The target is a DUF177 domain-containing protein from Campylobacter.

Target sequence: MKIAFAKVANKNIDFELKDKNLNFSGILKRLDPKLVECLGKMKGEISYICDRCGCEMTLPVDQDVKLILSEGIYVDKENELSDTMEFFDGDIDLNEVFKSELEAFKSDYFYCENCRNL

Starting minibinder sequence: GPPWEVLLREPNRDGEQIIEVERSLVYPEYKVWFRDPKGVPHLYFYDLNEGRVHDENGNLVPQLIARIVLRKLRRAQ

In silico complex, binder last:
């Protein structure tokens, strides 16, 4: 799903993407001529492998998403550790945003029931 | 070397260090070390003036890596 940066104007744009049992939904809000804010939630379940023992498990996912989408190179105006994605073809690729959110979430350690809290 | 303030230090259940976030007391930067789930250590720096993540050689990192580093920095706040 691609949405042109130019289409995010005075009204927020709602979006919803689904991949199996995982949902990514929210709004796109214009911040300035080059920046769109993505405010959303990634929620559901994914199949996963325990990071300690390697057993198969179901990993619950419930993540708030706050992301600045930049048309071109992002110039930080506020030193706030802003999370950003840059796009250079004039379109926001929400599938790429969704994939990136999931991969970033998976960079943490998650454990099965037997390994949890040990 | 410059003095650093440790903001976050976490071992896993086996006592192995998996994340360490430090703030430079001299320069506007963070040092972010972490071990990925495959056990490989990674070291990155976040420059507060640029808002960019660099590797230990000063090279800019791919966008996904920058987002992973920022995720770990946000945990240290």
């Amino acid at each position: 799903m691609k949405i042109a940066f130019a289409k995010v104007a005075n009204k927020n744009i709602d979006f919803e993407l689904k991949d199996k049992n995982l949902n990514f939904s929210g709004i796109l809000k214009r911040l300035d001529p080059k920046l769109v804010e993505c405010l959303g939630k990634m929620k559901g379940e994914i199949s996963y492998i325990c990071d300690r023992c390697g057993c198969e498990m179901t990993l619950p996912v419930d993540q708030d998403v706050k992301l600045i989408l930049s048309e071109g190179i992002y110039v930080d105006k506020e030193n706030e550790l802003s999370d950003t994605m840059e796009f250079f073809d004039g379109d926001i690729d929400l599938n790429e945003v969704f994939k990136s959110e999931l991969e970033a979430f998976k960079s943490d350690y998650f454990y099965c029931e037997n390994c949890r809290n040990l | 070397g410059p003095p650093w303030e440790v903001l976050l230090r976490e071992p896993n259940r086996d006592g192995e260090q998996i994340i360490e976030v430090e703030r430079s007391l001299v320069y506007p930067e963070y040092k972010v070390w972490f071990r990925d789930p495959k056990g490989v250590p990674h070291l990155y720096f976040y420059d507060l003036n640029e808002g960019r993540v660099h590797d230990e050689n000063g090279n800019l990192v791919p966008q996904l890596i920058a987002r992973i580093v920022l995720r770990k920095l946000r945990r240290a706040q």

All structures and changes in binding described here come from a computational assessment of predicted interfaces, not from measurement.

## Variant 1: Y30Q and R35K

The binder bearing Y30Q and R35K is predicted to engage the target far less tightly than its parent sequence, the starting design. In the parent's third strand, Tyr30 rests against target Leu81 and Arg35 makes a backbone hydrogen bond to target Tyr109. The variant cannot be placed reliably on the target, so contacts do not explain the loss. Neither replacement is kept.

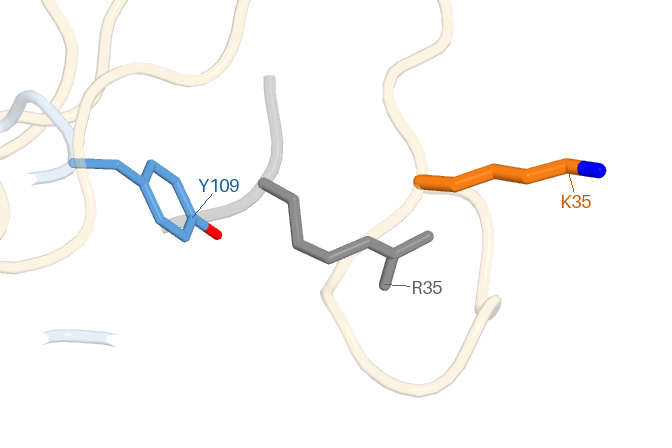
R35K near target Tyr109, with the variant laid onto the parent's pose (old side chain gray, new one orange, target blue). Dashes in these pictures mark polar contacts in a single prediction; only those that persist from model to model count as bonds in the text.

## Variant 2: P37N and R71M

For P37N with R71M, the predicted binding outlook is neutral. Binder Asn37 keeps the proline's contact with target Asp51, meets target Tyr109, and hydrogen bonds to target Tyr48 and the Lys106 and Asp108 backbone. Binder Met71 only touches target Ala104, whereas arginine also reached target Gln63, Phe105 and Asp108, and binder Lys72 loses its salt bridge to that aspartate. Gains and losses may cancel, and the parent sequence stands.

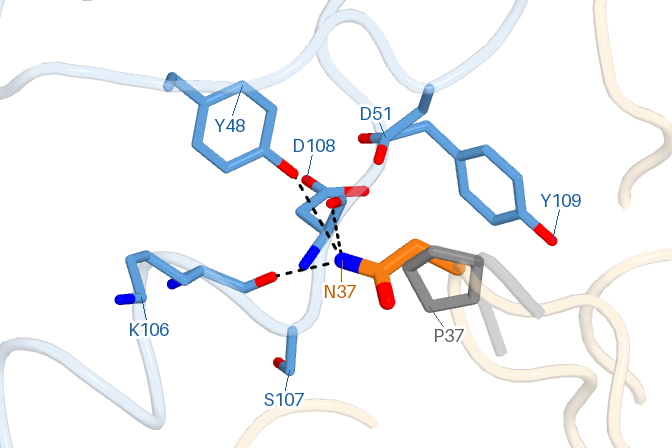
P37N among target Tyr48, Asp51, Lys106, Ser107, Asp108 and Tyr109.

## Variant 3: R13P and Y46R

Given R13P and Y46R, the variant is expected to surpass the parent sequence in binding. Binder loop position 13 trades a hydrogen bond to the target Leu118 backbone for contact with target Tyr111. In the binder's fourth strand, Arg46 lies against target Leu81 as tyrosine did, but its positive charge adds a salt bridge to target Asp76. Nearby, binder Glu50 gains contact with target Val75 and the Asp76 backbone. Both replacements are carried forward, their separate contributions unresolved.

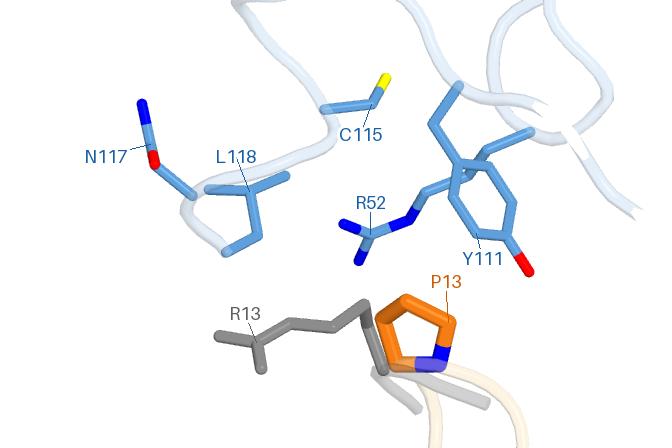
R13P with target Arg52, Tyr111, Cys115, Asn117 and Leu118.

## Variant 4: I68L and L70R

The variant with I68L and L70R is modelled as a far worse binder than the parent sequence. On the binder helix, Leu68 preserves contact with target Ala104 and Ser107, while Arg70 exchanges packing against target Leu81 and Asp83 for a hydrogen bond to the Ser82 backbone. Binder Glu50 loses its contacts, and binder Arg71 its bond to target Gln63. The lost leucine packing may unsettle the wider interface, although neither replacement is isolated. Both are dropped.

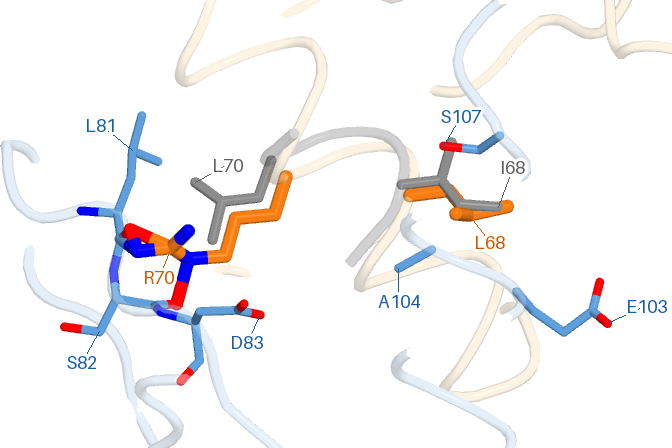
L70R and I68L with target Leu81, Ser82, Asp83, Glu103, Ala104 and Ser107.

## Variant 5: P37V and R67T

With P37V and R67T, the binder is predicted to hold the target far less tightly than the parent sequence does. Binder Pro37 adjoins target Asp51 in the parent, while binder Arg67 lies against target Leu67 and Met85, pairs with Asp83 and Glu101, and hydrogen bonds to Ser100. No dependable complex emerges for the variant. Threonine, short and uncharged, probably cannot span these acidic groups, though valine may share the blame.

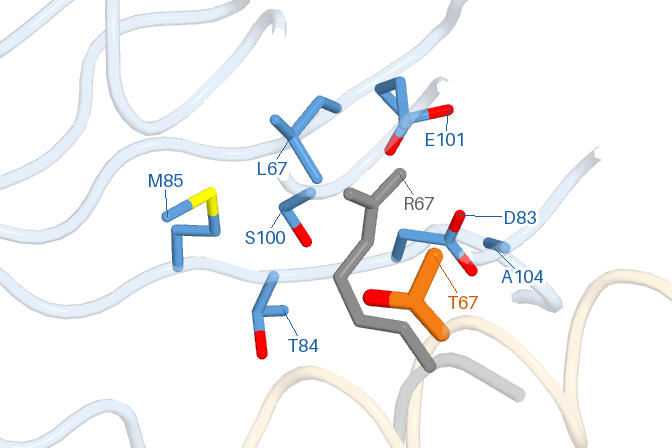
R67T among target Leu67, Asp83, Met85, Ser100 and Glu101.

## Variant 6: E50K and Q63I

The computed binding outlook for E50K with Q63I is strongly negative. Binder Lys50 only grazes target Asp76, where glutamate made a backbone hydrogen bond and also touched target Val75. Binder Ile63 still meets target Met85 but lacks the amide that bonded to the target Glu86 backbone. Either lost hydrogen bond could contribute, and the parent sequence is retained.

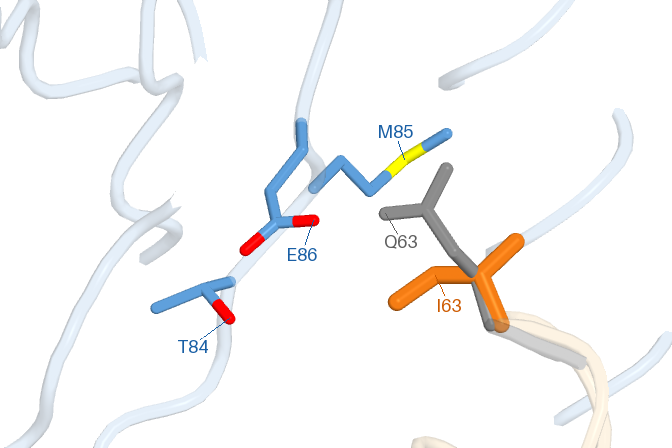
Q63I beside target Thr84, Met85 and Glu86.

## Variant 7: W4Y

Given W4Y, the variant is expected to bind better than the parent sequence. Neither aromatic residue at this position in the binder's first strand makes lasting contact with the target. Elsewhere, binder Arg67 and Ile68 lose packing against target Met85 and Ala104, respectively. The contacts do not explain the gain, but W4Y is carried forward.

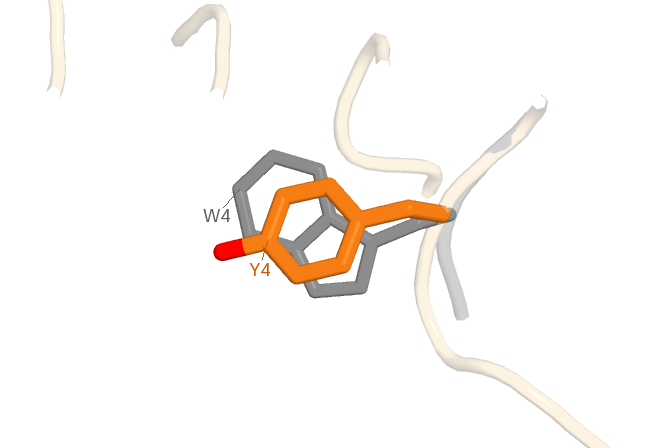
W4Y, with no target residue near enough to be drawn.

## Variant 8: D36V and E50H

The variant with D36V and E50H is predicted to be a much poorer binder than the parent sequence. The parent's Asp36 and Glu50 make backbone hydrogen bonds to target Tyr109 and Asp76, respectively. A new side chain can disturb such bonds by altering local conformation, but the variant's placement is too uncertain to show whether that happens here.

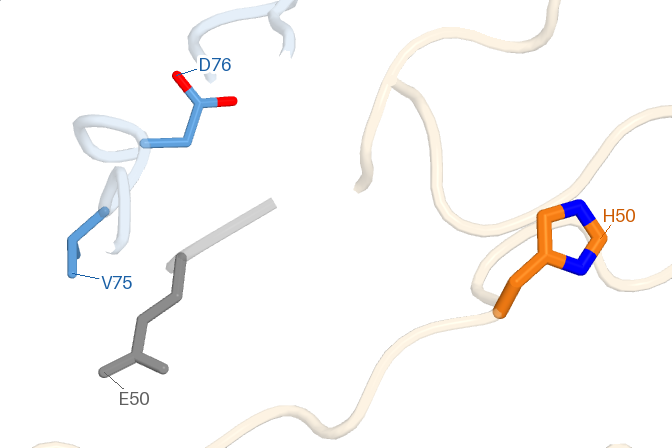
E50H near target Val75 and Asp76, with the variant superimposed on the parent's pose.

## Variant 9: R71Y

The binder bearing R71Y is modelled as engaging the target far less tightly than the parent sequence. Binder Arg71 hydrogen bonds to target Gln63 and the Ala104 backbone, lies along Ala104 and Phe105, and pairs with Asp108. Tyrosine merely rests against target Asp108. Losing this polar network probably accounts for the decline, which suggests that P37N compensated for R71M earlier, or that flexible methionine fits better than a ring.

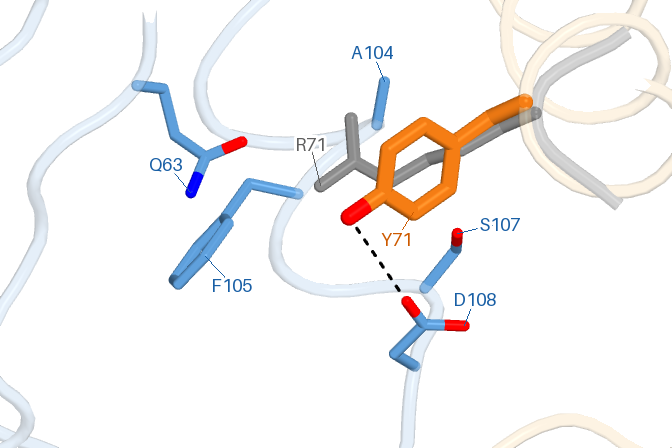
R71Y among target Gln63, Ala104, Phe105, Ser107 and Asp108.

## Variant 10: K72I

For K72I, the predicted binding outlook is negative. Binder Lys72 forms a salt bridge with target Asp108 and a hydrogen bond to the Ser107 backbone, whereas isoleucine finds no stable partner. Neighbouring binder Arg71 also loses its bonds to target Ala104 and Asp108. This acidic site appears to favor a long, positively charged side chain, and lysine stays.

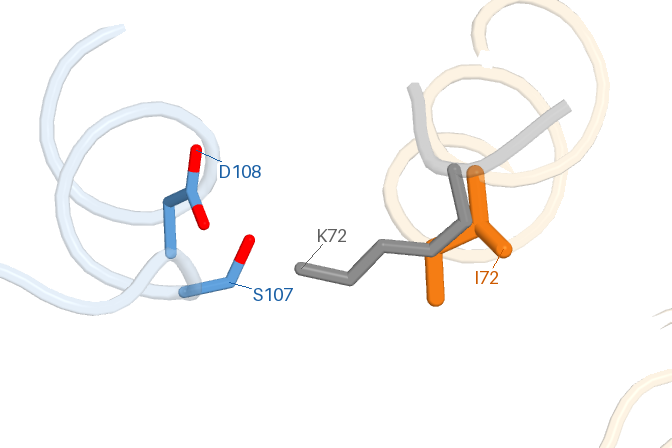
K72I beside target Ser107 and Asp108.

## Variant 11: R46H

Given R46H, the variant is expected to fall short of the parent sequence in binding. Binder His46 still touches target Leu81 but, being shorter and mostly neutral, forms no salt bridge with target Asp76. Binder Leu70 leaves target Asp83, which binder Arg74 now engages in place of the target Leu81 backbone. This single replacement supports a role for the Asp76 pairing in the earlier gain.

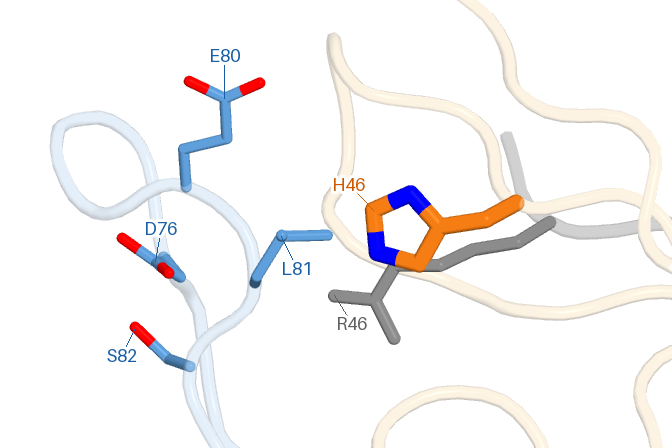
R46H with target Asp76, Glu80, Leu81 and Ser82.

## Variant 12: I18P and P37E

The variant with I18P and P37E is computed to be a worse binder than the parent sequence. Binder position 18 loses contact with target Tyr109, and position 37 no longer brushes the target surface around Asp51 and Asp108. Binder Asp36 loses its backbone bond to target Tyr109, although binder Glu10 and Pro11 now meet that residue. Proline may distort the binder's second strand, or the acidic surface may repel glutamate.

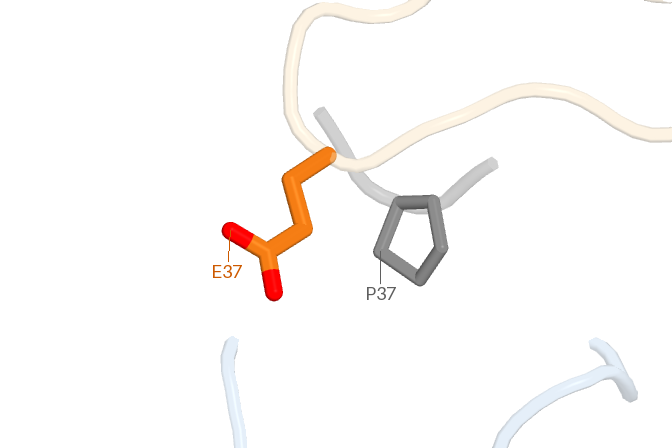
P37E, with the parent laid onto the new pose and no target residue near enough to be drawn.

## Variant 13: K72F

The binder carrying K72F is predicted to engage the target less tightly than the parent sequence does. Phenylalanine only skims target Ser107, forfeiting lysine's hydrogen bond and salt bridge. Target Asp108 also loses its pairing with binder Arg71 and lies near the like charge of binder Glu10. As with isoleucine, binder Arg75 picks up the aspartate, apparently without making up for the missing lysine.

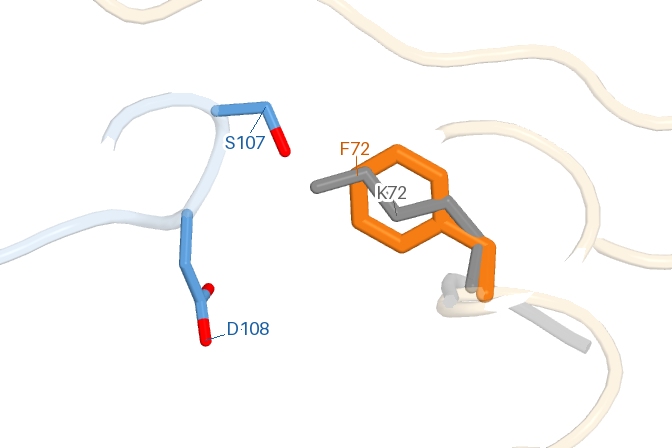
K72F beside target Ser107 and Asp108.

## Variant 14: G51L

The modelled binding outlook for G51L is strongly negative. Binder Gly51 scarcely meets target Asp76, while leucine settles against target Thr84 and Glu86. The added contact does not explain the loss. Glycine may permit a backbone shape or a close approach at the fifth strand that leucine cannot, and it is retained.

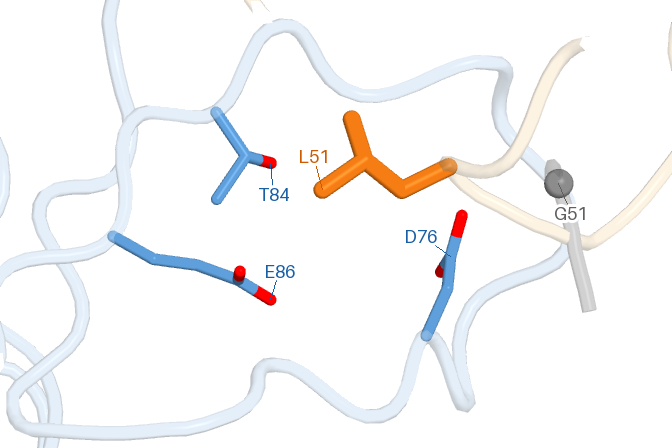
G51L with target Asp76, Thr84 and Glu86.

## Variant 15: R52E

Given R52E, the variant is expected to fall far short of the parent sequence in binding. The binder's Arg52 pairs with target Glu86 and hydrogen bonds to the target Tyr74 backbone, and glutamate sustains neither interaction. Reversing the charge plausibly turns attraction into repulsion, which the packing regained by binder Arg67 and Ile68 does not offset.

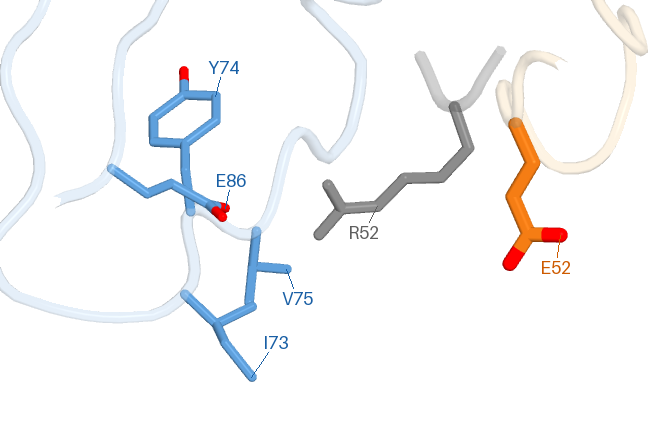
R52E with target Ile73, Tyr74, Val75 and Glu86.

## Variant 16: R46G and Q77E

The variant with R46G and Q77E is predicted to be a far weaker binder than the parent sequence. The parent's Arg46 and Gln77 both touch target Leu81, and the arginine pairs with target Asp76. The variant has no trustworthy bound arrangement. Removing a positive charge and adding a negative one probably suits this acidic loop poorly, but the two effects cannot be separated.

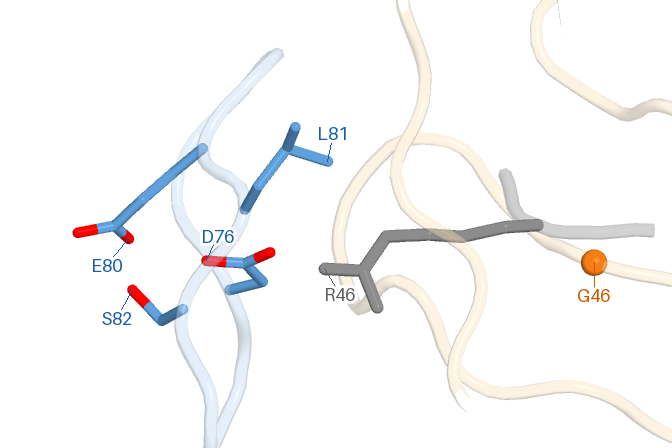
R46G near target Asp76, Glu80, Leu81 and Ser82, with the variant laid onto the parent's pose.

## Variant 17: P13F and I18P

With P13F and I18P, the binder is computed to engage the target far less tightly than the parent sequence. Binder Phe13 loses the proline's contacts with target Arg52 and Tyr111, and binder Pro18 hardly reaches target Tyr109. On the helix, binder Arg71 shifts its salt bridge from target Asp108 to Glu101. Both variants containing I18P decline, consistent with a disrupted strand, although it is never tested alone.

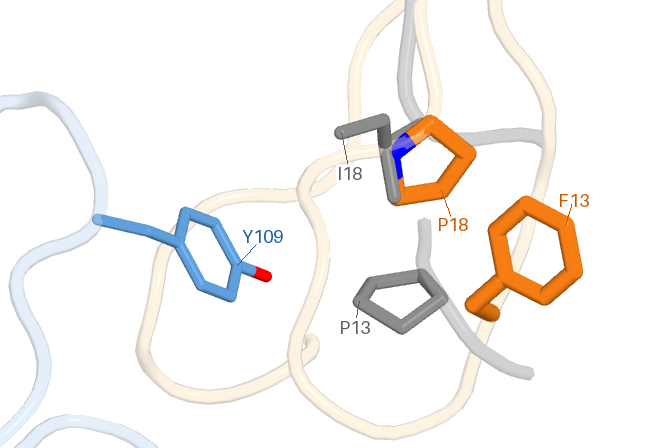
P13F and I18P with target Tyr109, the parent superimposed on the new pose.

## Variant 18: D36W and L48R

For D36W with L48R, the predicted binding outlook is positive. Binder Trp36 rests against target Ser107 in place of a backbone bond to target Tyr109, and binder Lys38 gains contact with target Asp51 and Tyr109. Binder Arg48 keeps leucine's backbone hydrogen bond to target Asn79. Each replacement makes the binder's net charge more positive, which may suit this acidic surface, but neither can be credited alone. Both are carried forward.

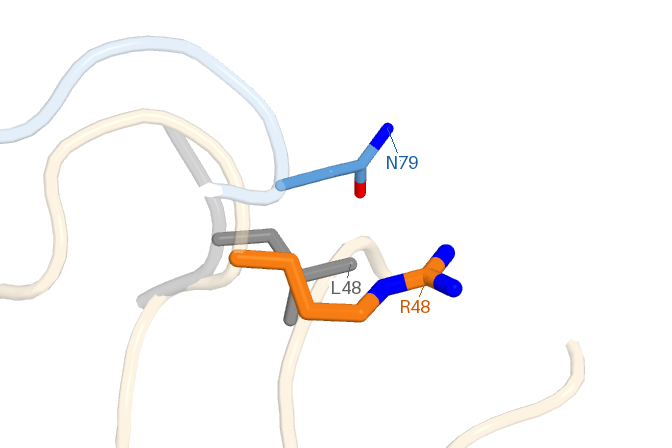
L48R beside target Asn79.

## The resulting design and the target's preferences

The best design combines W4Y, R13P, D36W, Y46R and L48R. Its interface is modelled with confidence, and it is predicted to bind far better than the starting design.

Final sequence: GPPYEVLLREPNPDGEQIIEVERSLVYPEYKVWFRWPKGVPHLYFRDRNEGRVHDENGNLVPQLIARIVLRKLRRAQ

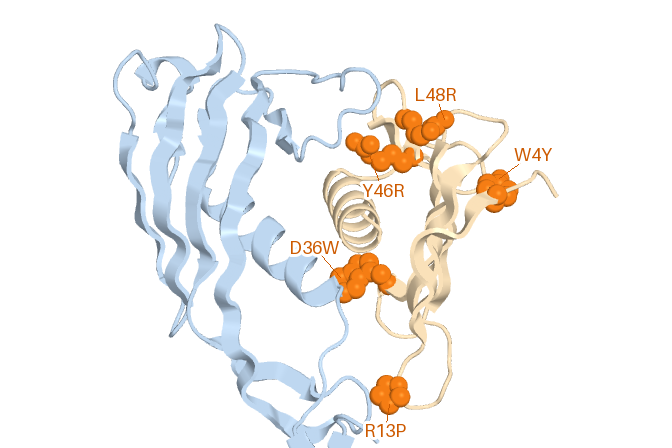
The final complex, with the target pale blue, the binder pale orange and side chains that differ from the start as orange spheres.

The predictions favor a binder helix that presents long, positively charged side chains to the target's acidic groups. Binder Arg67 pairs with target Asp83 and Glu101, while binder Arg71, Lys72 and Arg75 gather around target Asp108, with single replacements supporting Arg71 and Lys72 most directly. Alongside them, binder Ile68 and Leu70 supply nonpolar packing at target Ala104 and Leu81, and binder Gln63 offers an amide to the target Glu86 backbone.

Outside the helix, the favored binder has Arg46 opposite target Asp76, and its residues 48 to 50 make backbone hydrogen bonds with the same target loop. Binder Gly51 and Arg52 are best preserved, although neither is a clear contact in the final model. Binder Pro13, Ile18 and Trp36 cover target Tyr111, Tyr109 and Ser107, respectively, flanked by salt bridges from binder Lys38 to target Asp51 and from binder Asp14 to target Arg52. Binder Tyr4 is preferred for reasons the contacts leave open.

The predictions generally disfavor exchanging the binder's salt-bridging arginines and lysine for hydrophobic or acidic residues, enlarging its Gly51 and, less certainly, placing proline in its second strand. Added contact alone does not ensure better predicted binding.